# Substitutions in a minibinder against the nucleoside-triphosphatase THEP1

The target was the nucleoside-triphosphatase THEP1 from Bemisia tabaci.

Target sequence: MPVSSIISFFLFCLGVGKTTLTKKICERLRTNRIKIQGFYTEEKREHGSRIGFDVVSLDGKRGPLARITSQQCGNFPKVGKYAVDIQAFESIALPILNNLQGSPVLILDEIGKMELYSNKFKQKVSEIFRNSETVILATIPSRPMPVVDSLRKLPSAKIFTLSVQNRDDLEDEVMTHLMAPLATT

Starting binder sequence: MVIDVGDYKVIITEQRARENGRPVTVFAIFIRRKGSDLYNPLAKIIFDADGRFLRAERLKPFQ

Structure prediction before any mutation:
Amino acid sequence: MPVSSIISFFLFCLGVGKTTLTKKICERLRTNRIKIQGFYTEEKREHGSRIGFDVVSLDGKRGPLARITSQQCGNFPKVGKYAVDIQAFESIALPILNNLQGSPVLILDEIGKMELYSNKFKQKVSEIFRNSETVILATIPSRPMPVVDSLRKLPSAKIFTLSVQNRDDLEDEVMTHLMAPLATT
Amino acid sequence: MVIDVGDYKVIITEQRARENGRPVTVFAIFIRRKGSDLYNPLAKIIFDADGRFLRAERLKPFQ
């Protein structure tokens, strides 16, 4: 009988350099011929100034997550000076989450305040984290948030807190924690 | 746990899981050649909650 579950399915990274670490892990997973799906976030800059954030799917589709607030944003929810484009985020993220094409790893950078303004995304994340069939690498904010705090407390969760001093060492540790469930199911 | 053995790193992981509703401990063993990022799965070794050996299985390469 095969082992039907492994306790540490959900790897959460927070702290300094979490998106950079996520991208490096994606490259290493592909080197090991592991299929991956998901998205990451990137700062959007103009003339050296940050004007917002984009969401980028691992297959290369890109859209705005948030932009500096303007009159054209209407009733978009706000995080600091940024207006969150929920529909644009959903157009990138939800097709991925609604069609997990047998990929053993799901990458979610980030399950954070901007992304969680999408009730559809919030609901889908809850569904996926109840299902132990998919190994997930996600980034999360350092500050407390009720939804994120609930995910952190799941028995299958492993938390990595990144700092300037440890992030190189943690890259190998994250890879090792991903490789174990991928090899043993 | 990581063990340097000549030109290789031997990587041994420990994870808790369930098998037929019973808690088990699974050790997975990988080898990486120094200078390579390819994880070569070798074996898993499974123990019950009391630490008794249940079985060892060879692992297949990632596909």

All structures and outcomes here were computed by a structure prediction model rather than measured, and real binding may differ.

## The binder's central strands and nearby loops

The first mutant changed the binder's F to K at position 30 and L to Y at position 59. It scored far below the starting design, which remained the incumbent. F30, on the third strand, had rested against the target's M179, A180 and A183, and the loop residue L59 had also touched A183. The mutant could not be placed reliably on the target. A charged lysine would plausibly suit this nonpolar patch poorly, although the larger tyrosine may have contributed.

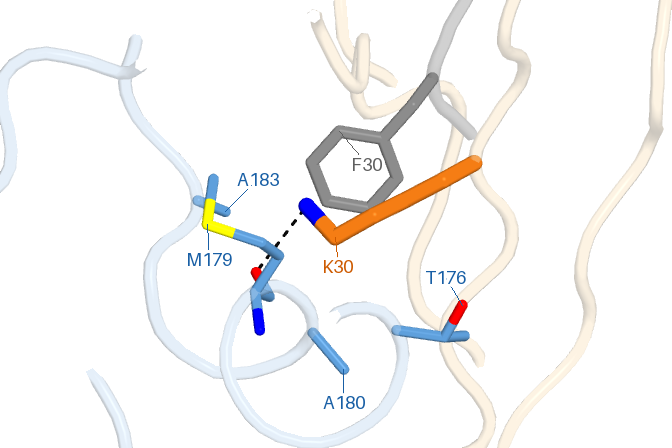
F to K at position 30 beside the target's T176, M179, A180 and A183, with the old side chain in gray, the new in orange and target residues in blue. Here and below, any dashes link polar atoms that lie close in one sampled model; the discussion ignores those that don't recur across predictions.

With R to L at position 16 and R to A at position 18, predicted affinity stayed about level, and the incumbent was kept. On the second strand, L16 grazed the target's I7 just as the arginine had. Position 18 gave up a backbone hydrogen bond to the target's S4 and only brushed S5. Neither arginine appeared essential.

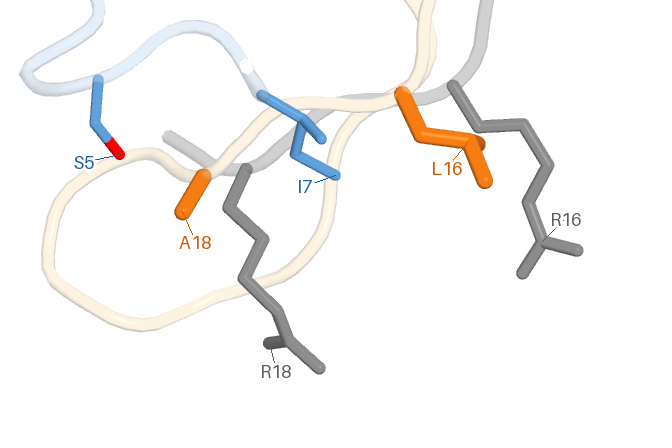
R to A at position 18 and R to L at position 16, with the target's S5 and I7.

Replacing Q with L at position 15, together with R to V at position 16, made the modelled interface deteriorate sharply. Q15 had lain against the target's A180, whereas L15 met I6, F9 and H177, and V16 paired its backbone with the target's I7. The binder shifted, pulling T13 off the target's A180 and F30 off M179 and A183. The new contacts apparently did not make up for the weaker hold around the end of the target's C-terminal helix.

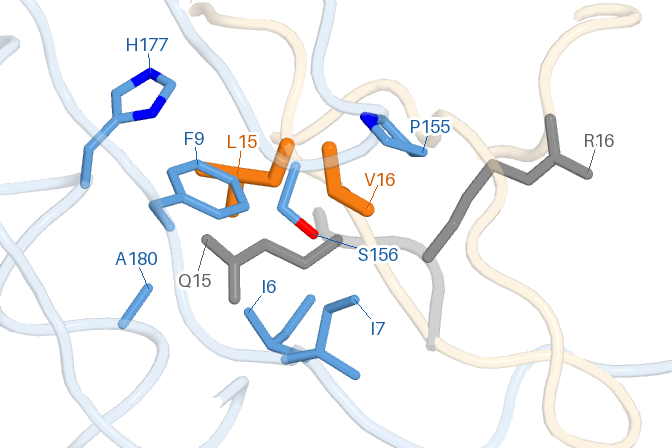
Q to L at position 15 and R to V at position 16, with target residues including I6, I7, F9, H177 and A180.

A mutant carrying R to V at position 18 and F to W at position 62 ranked worse than the incumbent. V18 preserved the backbone hydrogen bond to the target's S4, and W62, in the binder's C-terminal loop, met the same target residues as the phenylalanine: I34, M179, L182 and A183. Elsewhere, Q15 left the target's A180. The larger ring may have fitted less comfortably, but such similar contacts did not clearly explain the decline.

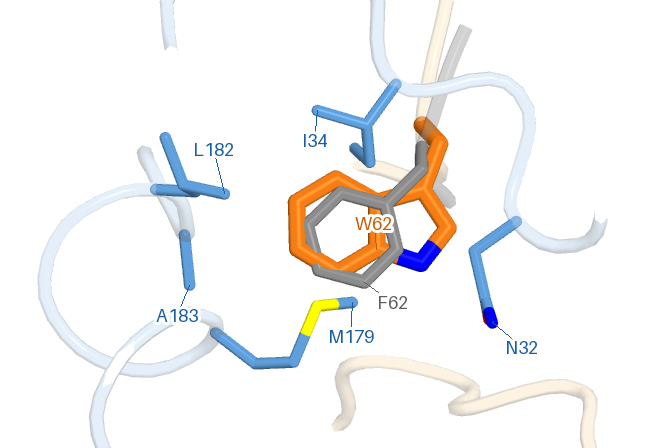
F to W at position 62, with the target's N32, I34, M179, L182 and A183.

The substitutions E to N at position 19 and R to K at position 55 left computed binding essentially unchanged and were not retained. N19 sat more closely against the target's V3 than the glutamate had. On the fifth strand, K55 skimmed the target's P2, where R55 had made no lasting contact. These small additions along the target's N-terminal loop seemed to count for little.

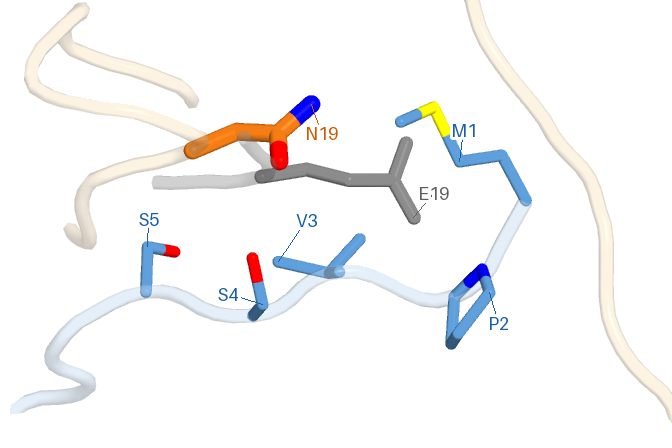
E to N at position 19, with the target's M1, P2, V3, S4 and S5.

## The loops around the target's M179 and A183

Predicted affinity fell steeply with R to Q at position 16 and L to I at position 59. Locally little changed, since Q16 still grazed the target's I7 and I59 still touched A183. However, the binder's F62 lost the target's A183, Q15 lost A180 and K44 no longer lay against T184. Isoleucine branches closer to the backbone than leucine and might have disturbed the loop, but its effect was not separated from that of Q16.

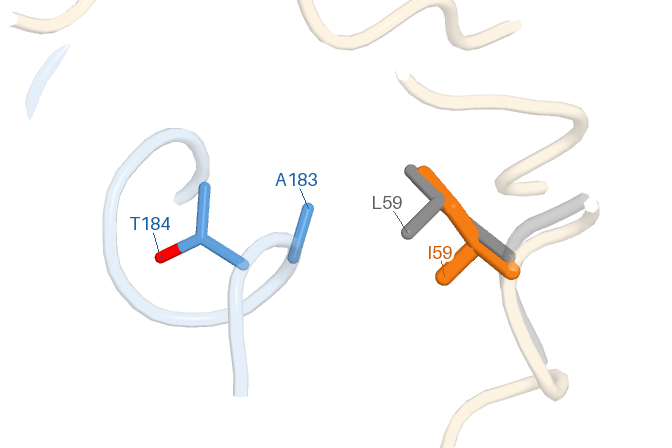
L to I at position 59, with the target's A183 and T184.

The next mutant combined R to Y at position 18, Y to L at position 39 and F to L at position 62, and it ranked far worse. In the incumbent, the loop residue Y39 hydrogen-bonded to the target's R28 and leaned on N32, M175 and M179, while F62 covered the adjoining nonpolar patch. No dependable arrangement emerged for the mutant. Leucine is hydrophobic but has neither a broad ring nor a hydroxyl, so hydrophobicity alone may have been insufficient at one or both loop sites.

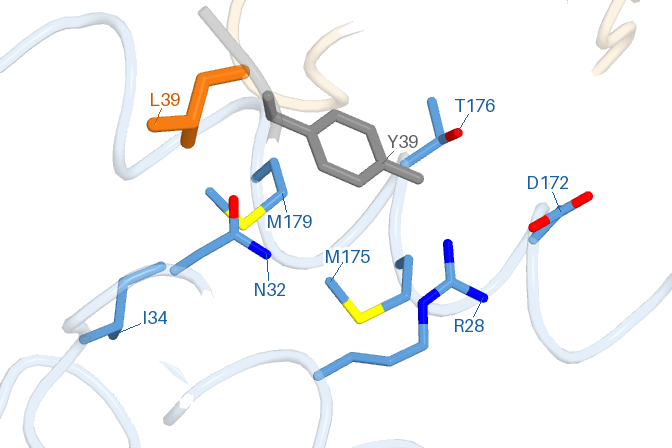
Y to L at position 39, with target residues including R28, N32, M175 and M179.

After E to I at position 19 and F to S at position 62, computed binding went down markedly, and the binder's position became uncertain. E19 had hardly reached the target's V3, and asparagine had been tolerated there. The likelier cause was therefore the small, polar serine, which could not be expected to cover the target's I34, M179, L182 and A183 as F62 had.

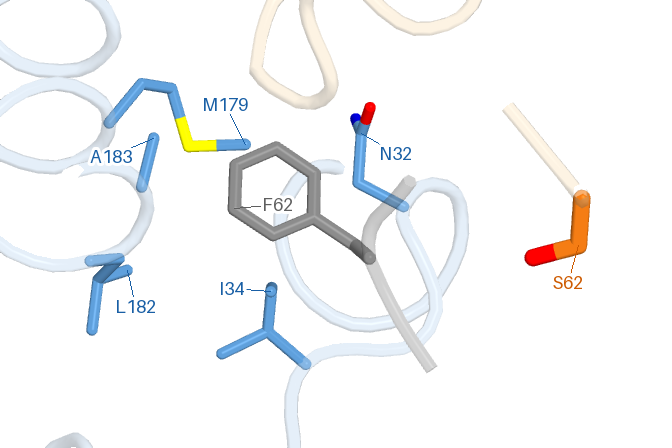
F to S at position 62, with the mutant laid onto the incumbent's pose beside the target's N32, I34, M179, L182 and A183.

## Along the target's C-terminal helix and tail

Q to Y at position 15 and R to A at position 16 gave a mutant that scored above the starting design and became the incumbent. Y15 kept the contact with the target's A180 and extended it to P181, while A16 relinquished the faint contact with I7. The binder's I11 and T13 also settled against the target's T176, and its A28 against A180. A flat ring plausibly covered the alanine and proline better than glutamine did, though the two substitutions were not tested apart.

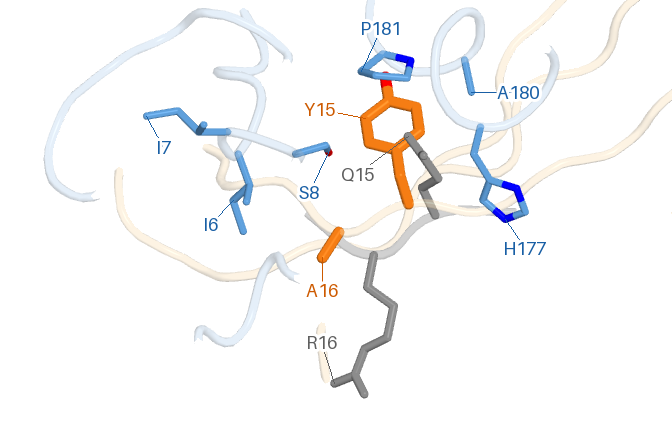
Q to Y at position 15 and R to A at position 16, with the target's I6, I7, S8, H177, A180 and P181.

On that background came E to V at position 57 and K to R at position 60. Predicted affinity rose, and both were carried forward. V57, on the fifth strand, touched the target's T185 as the glutamate had. R60 reproduced the lysine's backbone pairing with the target's T184 and its hydrogen bond to the backbone of T185. Farther away, Y39 switched its hydrogen bond from the target's R28 to T176, and K44 gained one to the backbone of A180. The unchanged local contacts left the reason for the gain unclear.

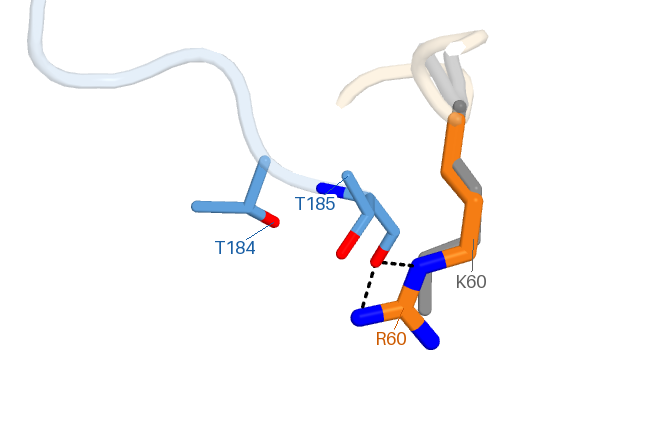
K to R at position 60, with the target's T184 and T185.

Two reversions, A to R at position 16 and V to E at position 57, were combined with K to M at position 44. The modelled interface improved, making this mutant the incumbent. K44, on the fourth strand, had hydrogen-bonded to the target's backbone at A180 and A183, whereas M44 merely brushed T185. R16 again grazed the target's I7, and E57 stayed against T185.

Some packing around the target's A180, P181 and A183 was lost, but earlier in the helix the binder's V2 reached D169, I11 reached D172 and T13 hydrogen-bonded to T176. Releasing the lysine's hold may have let the sheet settle along the helix, although the reversions could share the credit.

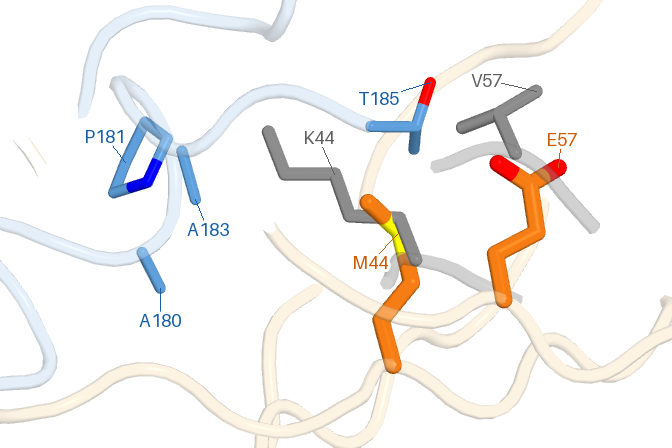
K to M at position 44 and V to E at position 57, with the target's A180, P181, A183 and T185.

## The sheet over the target's T176

A mutant with F to P at position 30, R to L at position 55 and R to Y at position 60 scored far below this incumbent. F30 had covered the target's T176, M179 and A180, R55 had skimmed V3, and R60 had lain along T184 and T185. The model offered no trustworthy complex for the mutant. Proline removes the aromatic surface and lacks the backbone amide hydrogen used in strand pairing, which made it a reasonable suspect among the three.

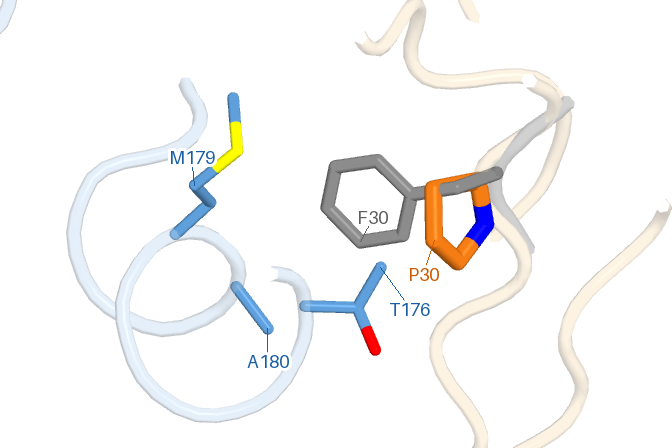
F to P at position 30, with the mutant superimposed on the incumbent's pose beside the target's T176, M179 and A180.

R to V at position 16 with F to M at position 30 also sent computed binding far down. R16 had only a marginal contact with the target's I7, while F30 sat on the helix, and the mutant's placement was unresolved. Flexible methionine may be a poor replacement for a rigid ring. Yet V16 had also been present in the earlier mutant that shifted, so either substitution could have been responsible.

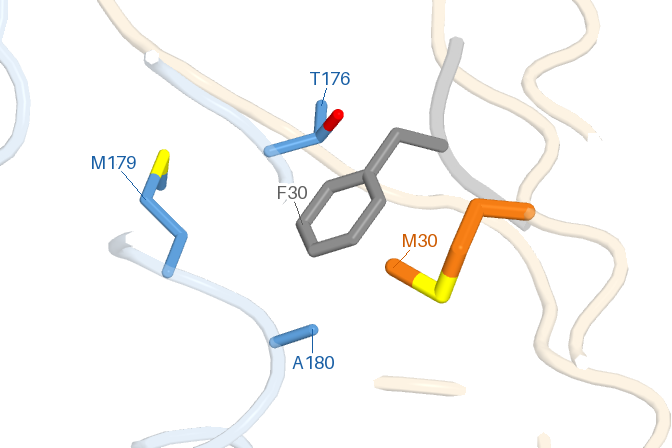
F to M at position 30, with the mutant laid onto the incumbent's pose near the target's T176, M179 and A180.

When T to S at position 13, R to Y at position 55 and F to Y at position 62 were made together, the design ranked far worse. The binder moved: S13 hydrogen-bonded to the target's K158 instead of T176, Y55 only skimmed V3, S4 and S5, and Y62 had no persistent partner. An added hydroxyl may have been unwelcome in the nonpolar patch at position 62, and losing threonine's methyl group may have loosened the fit against the helix.

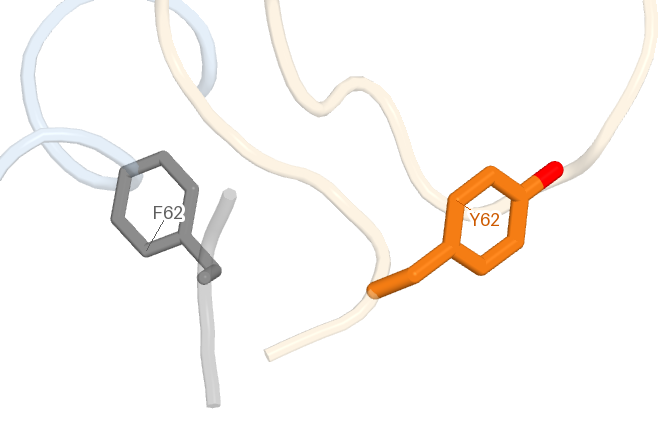
F to Y at position 62, with the old binder laid onto the new pose and no target residue near enough to draw.

## The target's R28 and D172, and the binder's C-terminal loop

The combination of Y to V at position 15, R to D at position 32 and Y to Q at position 39 brought a large fall in predicted affinity. In the incumbent, Y15 touched the target's F9 and A180, R32 formed a salt bridge with D172, and Y39 hydrogen-bonded to both R28 and D172. The mutant could not be docked with confidence. Aspartate might have relieved repulsion from the target's R28, but it would have faced the like charge of D172, and two aromatic rings were lost as well.

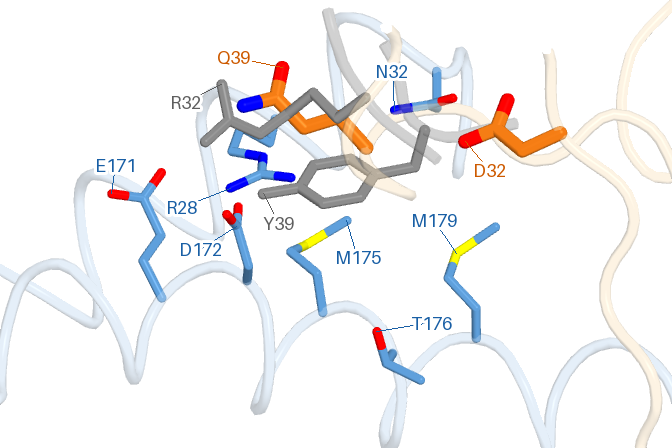
Y to Q at position 39 and R to D at position 32, with target residues including R28, N32, D172, M175 and M179.

With R to Q at position 32 and R to K at position 60, the modelled interface deteriorated severely, leaving no well-defined arrangement. Neutral glutamine on the third strand could not replace R32's salt bridge to the target's D172. Lysine at position 60 had paired with the target's T184 in an earlier incumbent, just as arginine did, so suspicion fell more on position 32, without proof.

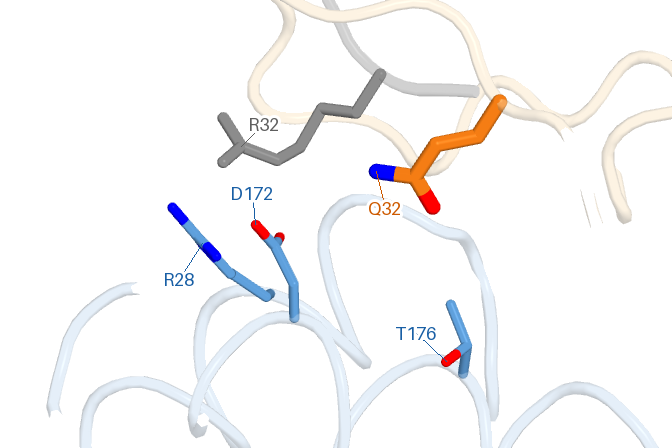
R to Q at position 32, with the mutant superimposed on the incumbent's pose beside the target's R28, D172 and T176.

Another mutant carried L to A at position 59, R to K at position 60 and F to R at position 62. It scored far below the incumbent. L59 had touched the target's A183, R60 had followed T184 and T185, and F62 had covered the patch around M179, but none of the replacements held a steady contact. Shortening one hydrophobic side chain and giving another a charge probably released the loop.

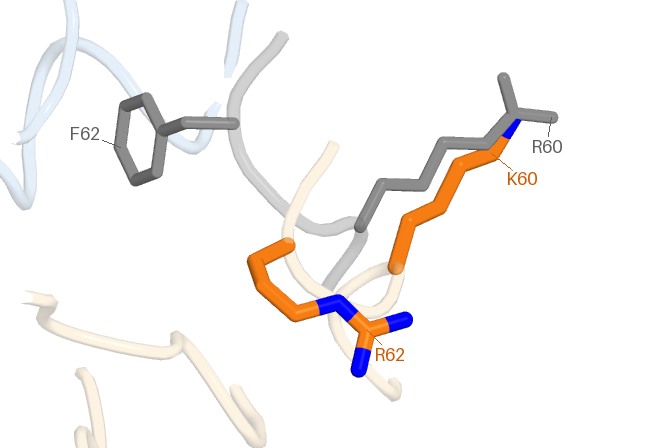
F to R at position 62 and R to K at position 60, with the old binder laid onto the new pose and no target residue close enough to show.

Y to N at position 39, R to K at position 60 and F to R at position 62 together drove computed binding sharply down. No reliable placement was found. Y39 and F62 had both rested on the target's M179, with R60 along the tail. Asparagine was probably too short to span the tyrosine's contacts, and arginine poorly matched to the nonpolar patch, but their effects could not be separated.

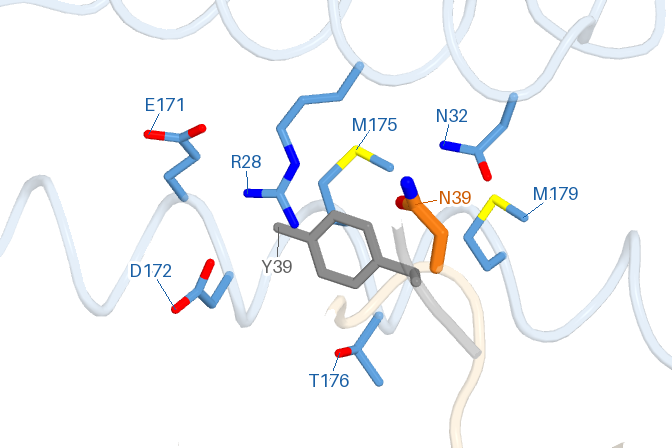
Y to N at position 39, with target residues including R28, N32, D172, T176 and M179.

## The interface as a whole

The best design was the incumbent established when M44 was introduced. It differed from the start by Q to Y at position 15, K to M at position 44 and K to R at position 60. It ranked far better than the starting design, and its interface was predicted with confidence.

Final binder sequence: MVIDVGDYKVIITEYRARENGRPVTVFAIFIRRKGSDLYNPLAMIIFDADGRFLRAERLRPFQ

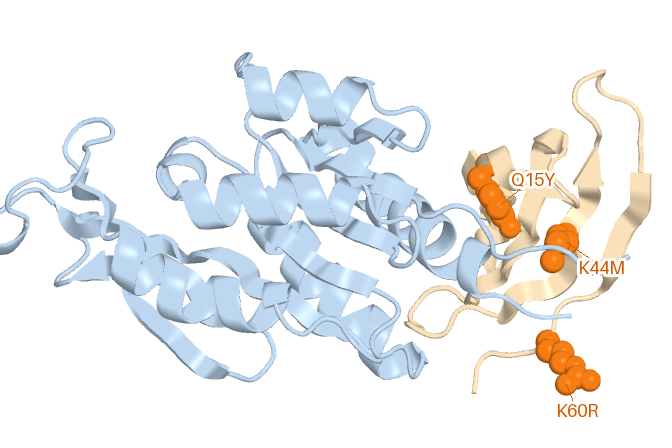
The whole final complex, with the target in pale blue, the binder in pale orange and side chains that differ from the start as orange spheres.

The predictions favored a binder that covered the target's C-terminal helix with aromatic side chains: F30 over T176, M179 and A180, F62 against I34, M179, L182 and A183, and Y15 beside F9 and A180. The binder's Y39 offered both a ring for the target's M175 and M179 and a hydroxyl for R28 and D172. Around this core, they favored threonine at position 13 to hydrogen-bond with the target's T176, arginine at 32 to pair with D172, leucine at 59 against A183 and arginine at 60 along the tail. Position 44 did not need its lysine, and positions 18, 19 and 55 tolerated some changes without benefit.

The predictions disfavored mutants that removed the rings at positions 30, 39 or 62, enlarged F62 or made it polar, replaced L59, removed the positive charge at 32 or placed valine at 16. Because every mutant carried several substitutions, these preferences remained inferences. New contacts with the target's N-terminal segment did not compensate when the binder's hold on the helix was loosened.